# Nanobody swaps against a cyanobacterial sugar ABC transporter permease

The target was a protein from Cyanobacteriota annotated as a sugar ABC transporter permease, possibly a single domain of it.

Target sequence: MTDDYTIQFTFAVDDPELDDDRRLKIASKLLRELRDSDEVEKADRAEDLNPEAGSKPGFATLIGVLTAQVSIKNIKTFLAFLGDRLGDKPIELTVKVGDKEVSIKAKSRQELLESEKIAKDLLAAMGGDNG

Starting nanobody (VHH) sequence: EVQLVESGGGLVQPGGSLTLSCAASGFTVRSNYMAWYRQAPGKKRELVAYITITGSTNYMDSVKGRFTISRDNAKNSVYLQMNSLRAEDTAVYYCAKLGDIVISGSNNPADYWGQGTLVTVSS

This is the structural model for those sequences.
């Protein structure tokens, strides 16, 4: 049961010095690498999954934001991959399990790797509900 | 030192609109999760809305579609646009800096609070 469960991660580099073109380049390279990875079940641009997000007043654009579906067993490897590619750049990471979302500001590679525990604790809390 | 200063509260009729502002100092709004809370007389303080570093927003159910949180990184400020105001929106509204972890649908604890600004919705 738990081995089949995937967690959705939504993430982007939080660097205010990056313009949209650089955000897109980083995201495009990272997306190709994630799709080539055996550890990620599915990866997409967030804007492709929510095409109306940038077209509605008051909604944030999703430029440079990616999603990944990652099985429980691969979470640590996935987070290590992000840390290796992004270094100590600040990263916002949103973890969705069921109807709950946890947003984490990871300011370093170490903090990004520590988010594994948060994701697994959230899953454990939701797993009681899922059986 | 961290300071959060709210403004823009006042008396408004039902159905009206009001914009709250929050000027931050001692930290950068751009790099932090920011939120608005409110506390009505006799009620617990409740999270109204938050905005993440990437600009994603989350709202309590009773204000969705009526309230909009936003920020202006150049002014180091956060805003709450309140439309279609109702009597139950009467409360002291607080700007807050949240910690490094926020959970949707939860009353996330804040690291810092402003002094609050009173919004009264009355006929």
């Amino acid at each position: 049961m738990t081995d089949d469960y995937t967690i959705q991660f939504t993430f982007a580099v939080d660097d205010p010095e990056l313009d949209d073109d650089r955000r897109l380049k980083i995201a495009s390279k990272l997306l190709r690498e994630l799709r080539d990875s055996d550890e990620v079940e599915k990866a997409d641009r967030a804007e492709d999954l929510n095409p109306e997000a940038g077209s509605k007043p008051g909604f944030a654009t999703l430029i440079g934001v990616l999603t990944a579906q990652v099985s429980i067993k691969n979470i640590k490897t996935f987070l290590a991959f992000l840390g290796d590619r992004l270094g100590d750049k600040p990263i916002e990471l949103t973890v969705k399990v069921g109807d709950k979302e946890v947003s984490i500001k990871a300011k370093s590679r170490q903090e990004l790797l520590e988010s594994e525990k948060i994701a697994k604790d959230l899953l454990a809390a939701m797993g009681g509900d899922n059986g | 030192e961290v300071q959060l200063v709210e403004s823009g509260g006042g008396l408004v009729q039902p159905g009206g609109s009001l914009t709250l502002s929050c000027a931050a100092s001692g930290f950068t709004v751009r790099s932090n999760y920011m939120a608005w809370y409110r506390q009505a007389p006799g009620k617990k303080r409740e999270l109204v809305a938050y905005i993440t570093i990437t600009g994603s927003t989350n709202y309590m159910d009773s204000v969705k579609g009526r309230f909009t949180i936003s920020r202006d990184n150049a002014k180091n400020s956060v805003y709450l646009q309140m439309n279609s105001l109702r009597a139950e929106d009467t409360a002291v509204y607080y700007c807050a800096k949240l910690g490094d972890i926020v959970i949707s649908g939860s009353n996330n604890p804040a690291d810092y609070w402003g002094q609050g600004t009173l919004v009264t919705v009355s006929s």

Numbering ran sequentially along each chain, without an antibody scheme. The target site comprised strand residues E92, T94 and K100 to K105, loop residues including D14, G58, L62 and K107, and helical residues R23 and I118. All structures and binding effects were computed and would need experimental confirmation.

Each candidate was made from, and compared with, the best design so far, called the reference. The starting nanobody, which had no reliably predicted binding mode, first filled that role.

## 1. R30L

Binder R30, in CDR1, had no assignable contacts. With R30L included, the binder was predicted to underperform the reference. Its placement remained uncertain, so contacts could not explain the decline.

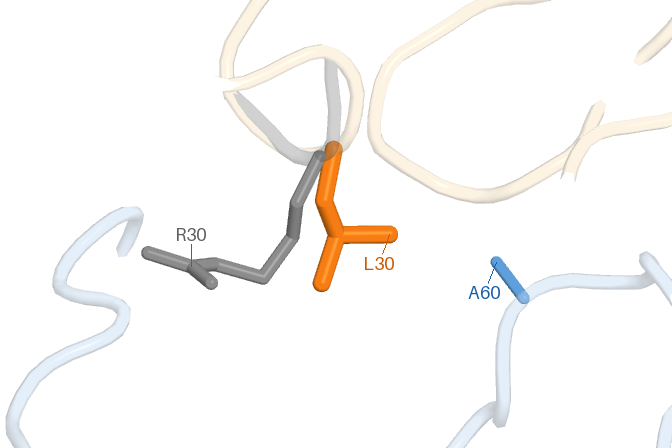
R30L near target A60, with the old binder laid onto the new pose (old side chain gray, new orange, target residues blue). Dashes in these pictures mark polar contacts in a single prediction; a bond that most other predictions lack is treated as absent in the text.

## 2. T52L+T54N

Neither CDR2 threonine had a defined partner on the target. In predicted standing, T52L+T54N outperformed the reference and replaced it. A binding mode emerged in which L52 rested against target S103 and N54 formed a backbone hydrogen bond to target E92. Leucine may have added packing surface while asparagine suited the loop's turn, but neither swap could be credited alone.

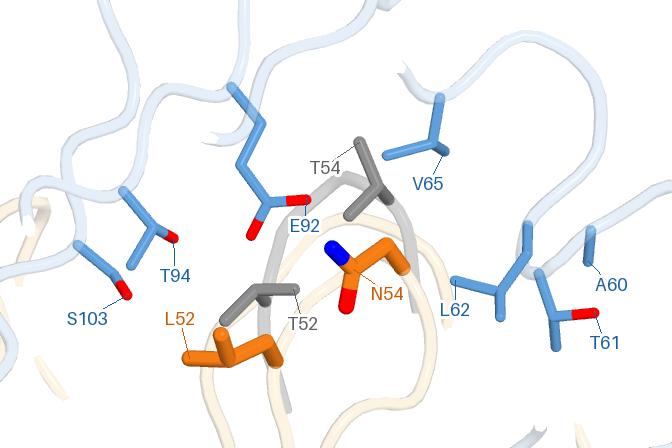
T52L+T54N with target L62, V65, E92, T94 and S103.

## 3. N54S+V102L

Binder N54 bonded through its backbone to target E92, and V102, in CDR3, paired backbone to backbone with target S103. Predicted affinity after N54S+V102L was greatly reduced, and the binder lost its defined placement. Either swap could have disturbed the loop geometry behind these bonds.

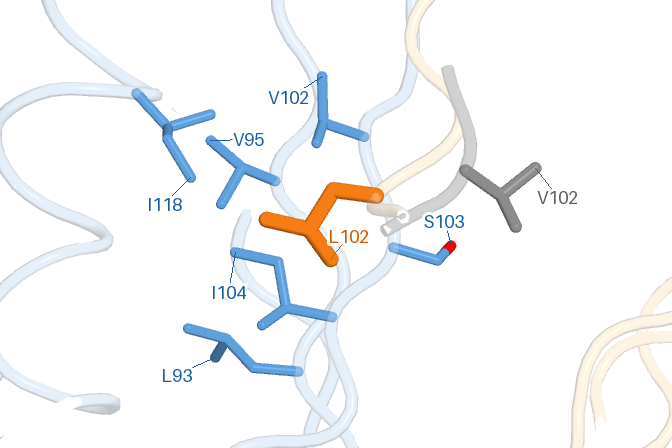
V102L laid onto the reference pose, with target L93, V95, V102, S103, I104 and I118.

## 4. S56Y

Binder S56, in CDR2, only grazed target L62. Under S56Y, the modelled interface became neither appreciably stronger nor weaker, and serine was retained. The tyrosine merely brushed target E101, suggesting a peripheral position with room for a ring but little for it to engage.

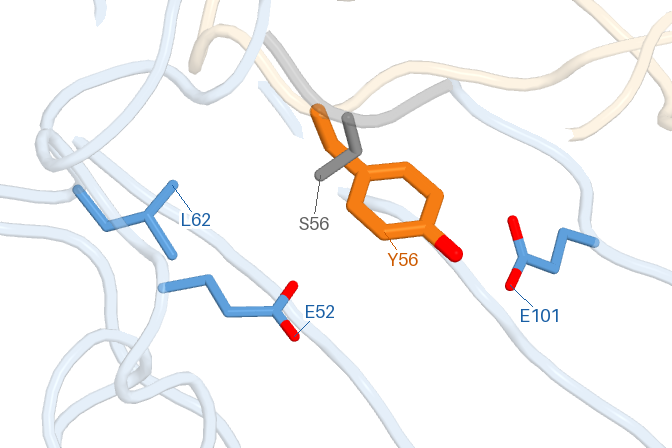
S56Y with target E52, L62 and E101.

## 5. V102N

Binder V102 shared a main-chain hydrogen bond with target S103. Per the model, V102N probably lowered affinity sharply, and no dependable binding mode remained. Asparagine is polar and favors extended backbones less than valine does, which may have undermined pairing with the target strand.

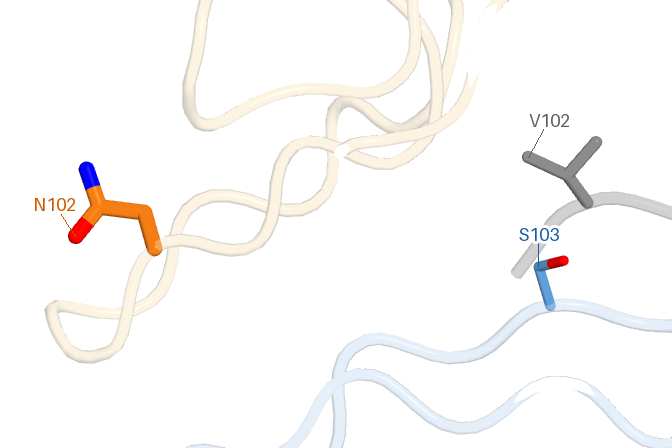
V102N laid onto the reference pose, beside target S103.

## 6. V102T

This swap gave binder V102, the backbone partner of target S103, a side chain of similar shape. With V102T included, the binder was expected to fall far below the reference, and it could not be placed reliably. Threonine keeps valine's branching but trades a methyl for a hydroxyl, so nonpolar character appeared to matter here.

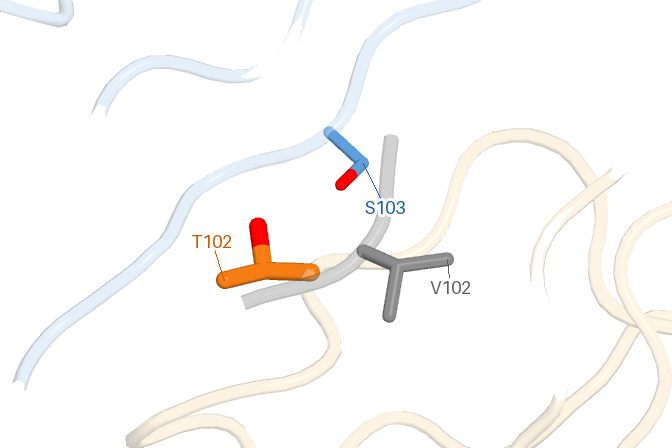
V102T laid onto the reference pose, beside target S103.

## 7. Y33L

Binder Y33, in CDR1, lay against target E92, S103, I104 and K105, hydrogen bonding to E92 and to the backbone of I104 and K105. The computed standing of Y33L was far below the reference, with no settled binding mode. Leucine lacks both the flat ring and the hydroxyl, which probably served together to combine packing with polar bonding.

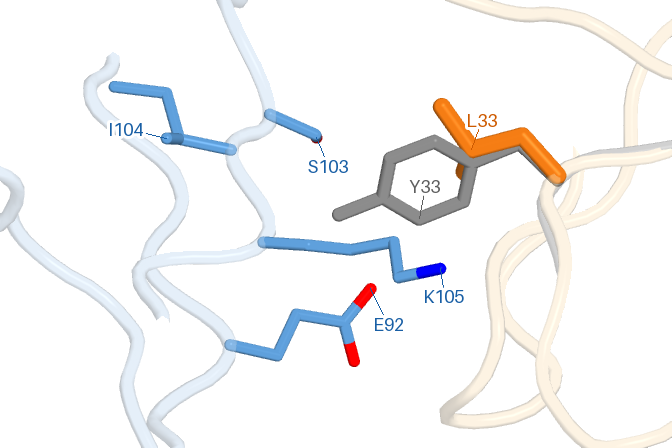
Y33L laid onto the reference pose, with target E92, S103, I104 and K105.

## 8. G55N+T57Y

In CDR2, G55 skimmed target T61, and T57 had no persistent contact. Modelled affinity after G55N+T57Y was much reduced, and the binder's position became uncertain. The sparse original contacts did not explain this. Loss of glycine's flexibility and crowding by tyrosine were both possible causes.

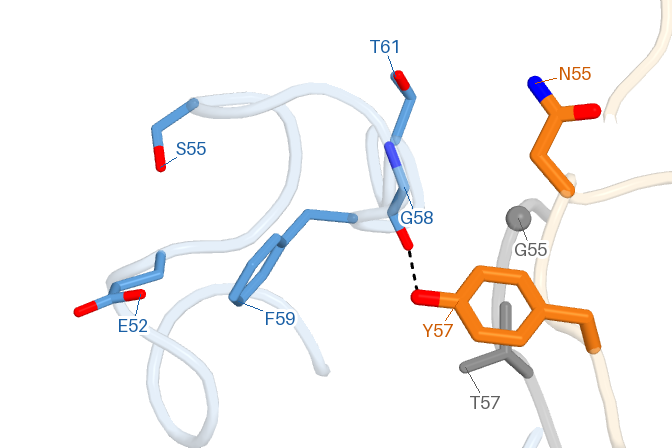
G55N+T57Y with target E52, S55, G58, F59 and T61.

## 9. Y33R

Arginine replaced the CDR1 tyrosine that spanned target E92 and S103 to K105. Under Y33R, the predicted interface became far weaker and lost its defined arrangement. Although arginine could in principle pair with target E92, it apparently reproduced the fit of the hydroxyl-bearing ring no better than leucine had.

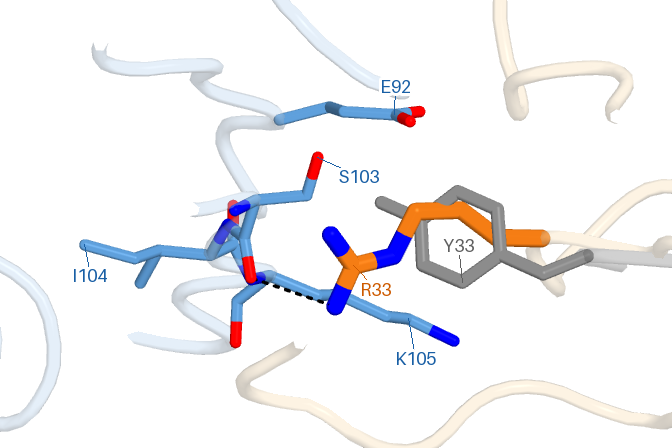
Y33R with target E92, S103, I104 and K105.

## 10. N32D+N54T

Binder N32, in CDR1, hydrogen bonded to target K105, and N54 made its backbone bond to target E92. Per the model, N32D+N54T probably cut affinity severely. No credible complex remained, despite aspartate's potential attraction to lysine. Restoring threonine at position 54 may have undone the earlier gain, or the added charge may have been unwelcome near the target's acidic residues.

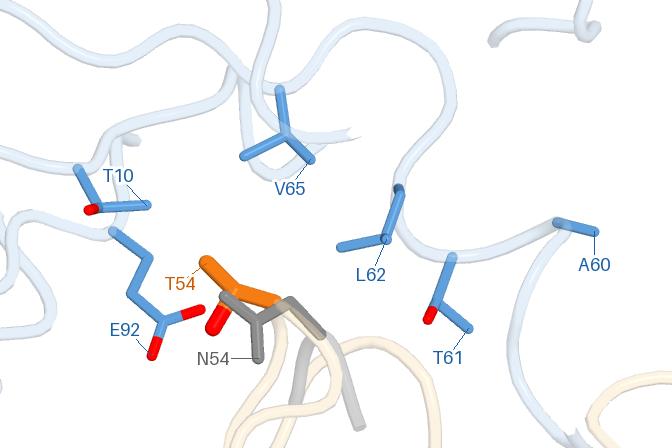
N54T with target T10, A60, T61, L62, V65 and E92.

## 11. D100Q

Binder D100, in CDR3, packed against target K105, paired with its backbone and formed a salt bridge with target K107. With D100Q included, the binder was predicted to trail the reference by a wide margin. Its placement was unresolved, plausibly because the longer, neutral glutamine could not preserve the salt bridge or the local fit.

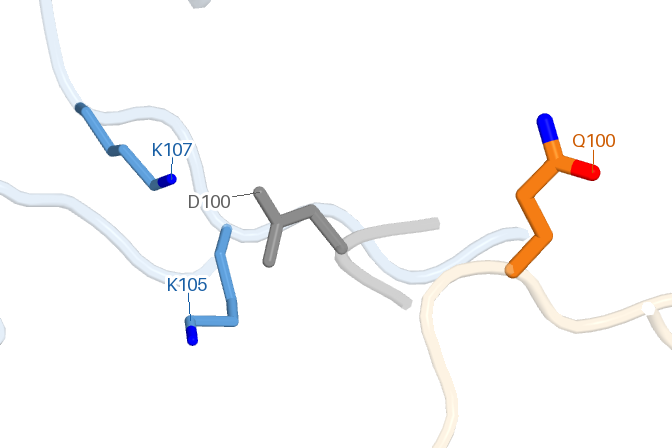
D100Q laid onto the reference pose, with target K105 and K107.

## 12. N54F

Binder N54 engaged target E92 through a backbone hydrogen bond. In predicted standing, N54F greatly underperformed the reference, and no clear binding mode survived. This isolated swap suggested that the side chain mattered even at a backbone contact, perhaps because a bulky ring fitted the CDR2 turn less well than asparagine.

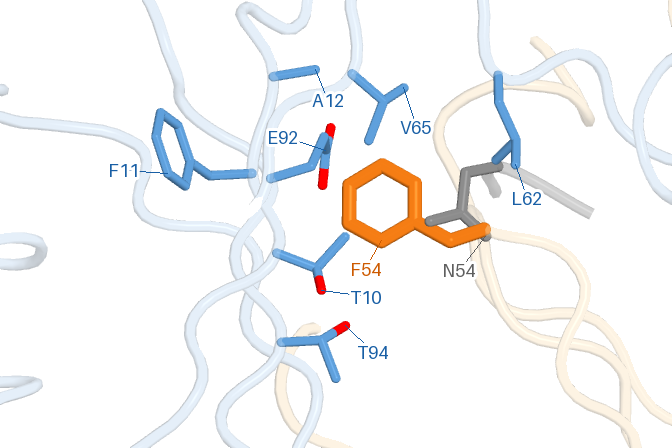
N54F with target T10, F11, A12, L62, V65, E92 and T94.

## 13. I53H+N54H

Binder I53, in CDR2, nestled against target D14, E92 and K105 and, like N54, made a backbone bond to that glutamate. Computed affinity after I53H+N54H fell steeply, leaving no trustworthy placement. Adjacent polar rings may have distorted the segment facing target E92, though their separate effects were unknown.

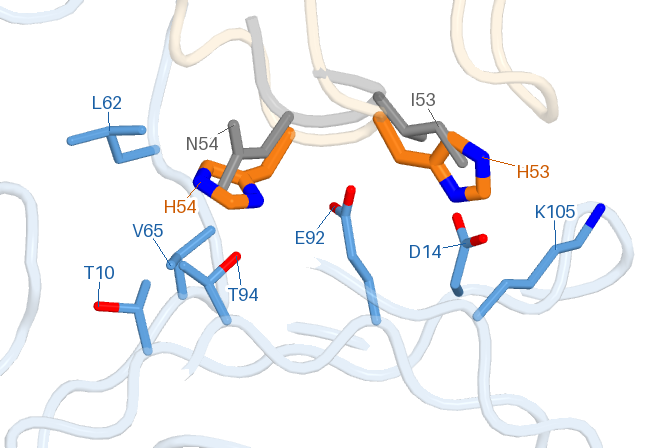
I53H+N54H with target D14, L62, E92, T94 and K105.

## 14. V102K

Lysine replaced the CDR3 valine whose main chain bonded to target S103. Under V102K, the modelled interface became much weaker, and its geometry was indeterminate. Together with the other swaps here, this pointed to a preference for a compact, nonpolar side chain.

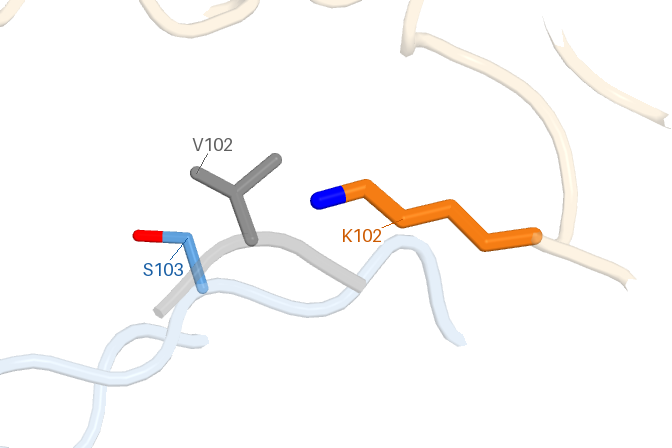
V102K laid onto the reference pose, beside target S103.

## 15. D100E

This swap lengthened binder D100, the partner of target K105 and K107, while keeping its charge. Per the model, D100E probably lowered affinity drastically, and the binder no longer had a definite position. Since glutamate and glutamine fared alike, aspartate's short reach seemed necessary to accommodate both backbone pairing and the salt bridge.

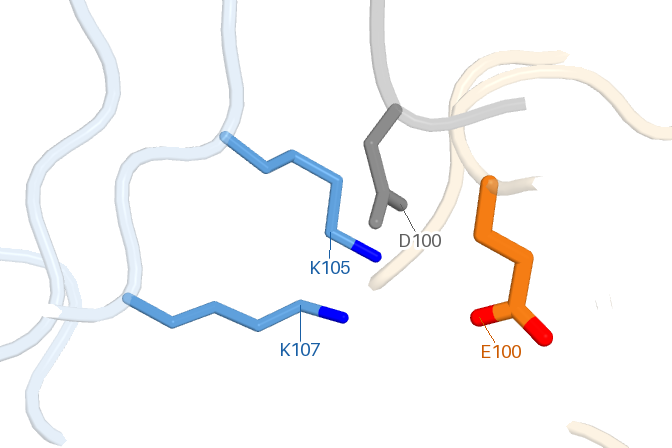
D100E laid onto the reference pose, with target K105 and K107.

## 16. I53L

Binder I53, which lay against target D14, E92 and K105, was exchanged for its isomer. With I53L included, the candidate was predicted to outbind the reference, and it was carried forward. L53 kept the same packing partners and the backbone bond to target E92, while binder R30 gained a salt bridge with target D14. Moving the branch point may have let the neighboring CDR1 settle more favorably.

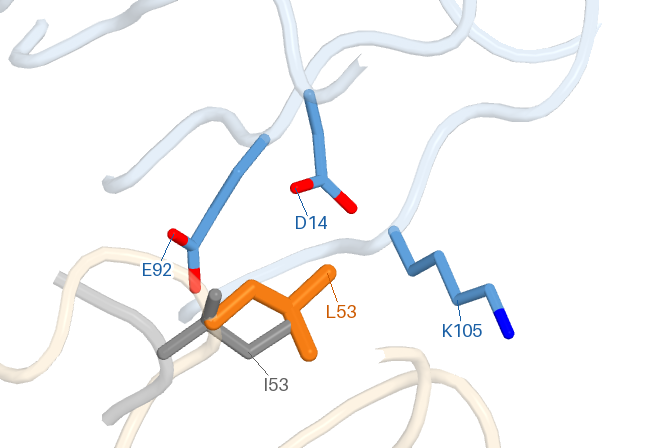
I53L with target D14, E92 and K105.

## 17. N58R

Binder N58, in CDR2, made only glancing contact with target E101. In computed standing, N58R outperformed the reference and succeeded it. R58 lay along target E101 and formed a salt bridge with it, so added reach and positive charge likely drove the gain. Binder N54 also came to rest on target L62, and binder T57 gained a hydrogen bond to the backbone of target G58.

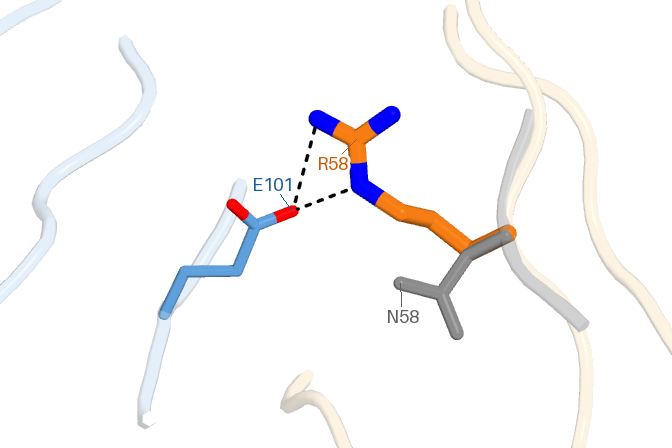
N58R with target E101.

## Final design and target preferences

The best design carried T52L+I53L+T54N+N58R. It was predicted to bind far better than the starting nanobody, with moderate confidence in the modelled interface.

Final sequence: EVQLVESGGGLVQPGGSLTLSCAASGFTVRSNYMAWYRQAPGKKRELVAYILLNGSTRYMDSVKGRFTISRDNAKNSVYLQMNSLRAEDTAVYYCAKLGDIVISGSNNPADYWGQGTLVTVSS

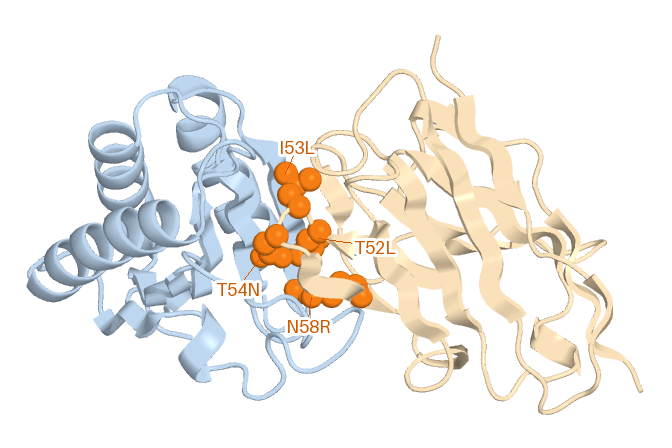
The whole final complex, with the target pale blue, the binder pale orange and the side chains that differ from the start as orange spheres.

The predictions favored a CDR3 running alongside the target strand, with binder D100, V102 and S104 pairing through their backbones with target K105, S103 and E101, respectively. Position 100 was best served by a short acid facing target K107, and position 102 by compact, nonpolar valine. In CDR1, the preferred residue at 33 was tyrosine, whose ring and hydroxyl linked target E92 with that strand. Binder R30 paired with target D14, although it sat near the like charge of target R23.

In CDR2, the predictions favored leucines at 52 and 53 for packing, asparagine at 54 in the turn facing target E92, and a long, positive side chain at 58 to reach target E101. Position 56 tolerated a ring without benefit. The predictions argued against bulky rings at 54, G55N+T57Y as a pair, loss of the tyrosine at 33, a longer side chain at 100 and polarity at 102, where even conservative swaps were expected to be costly.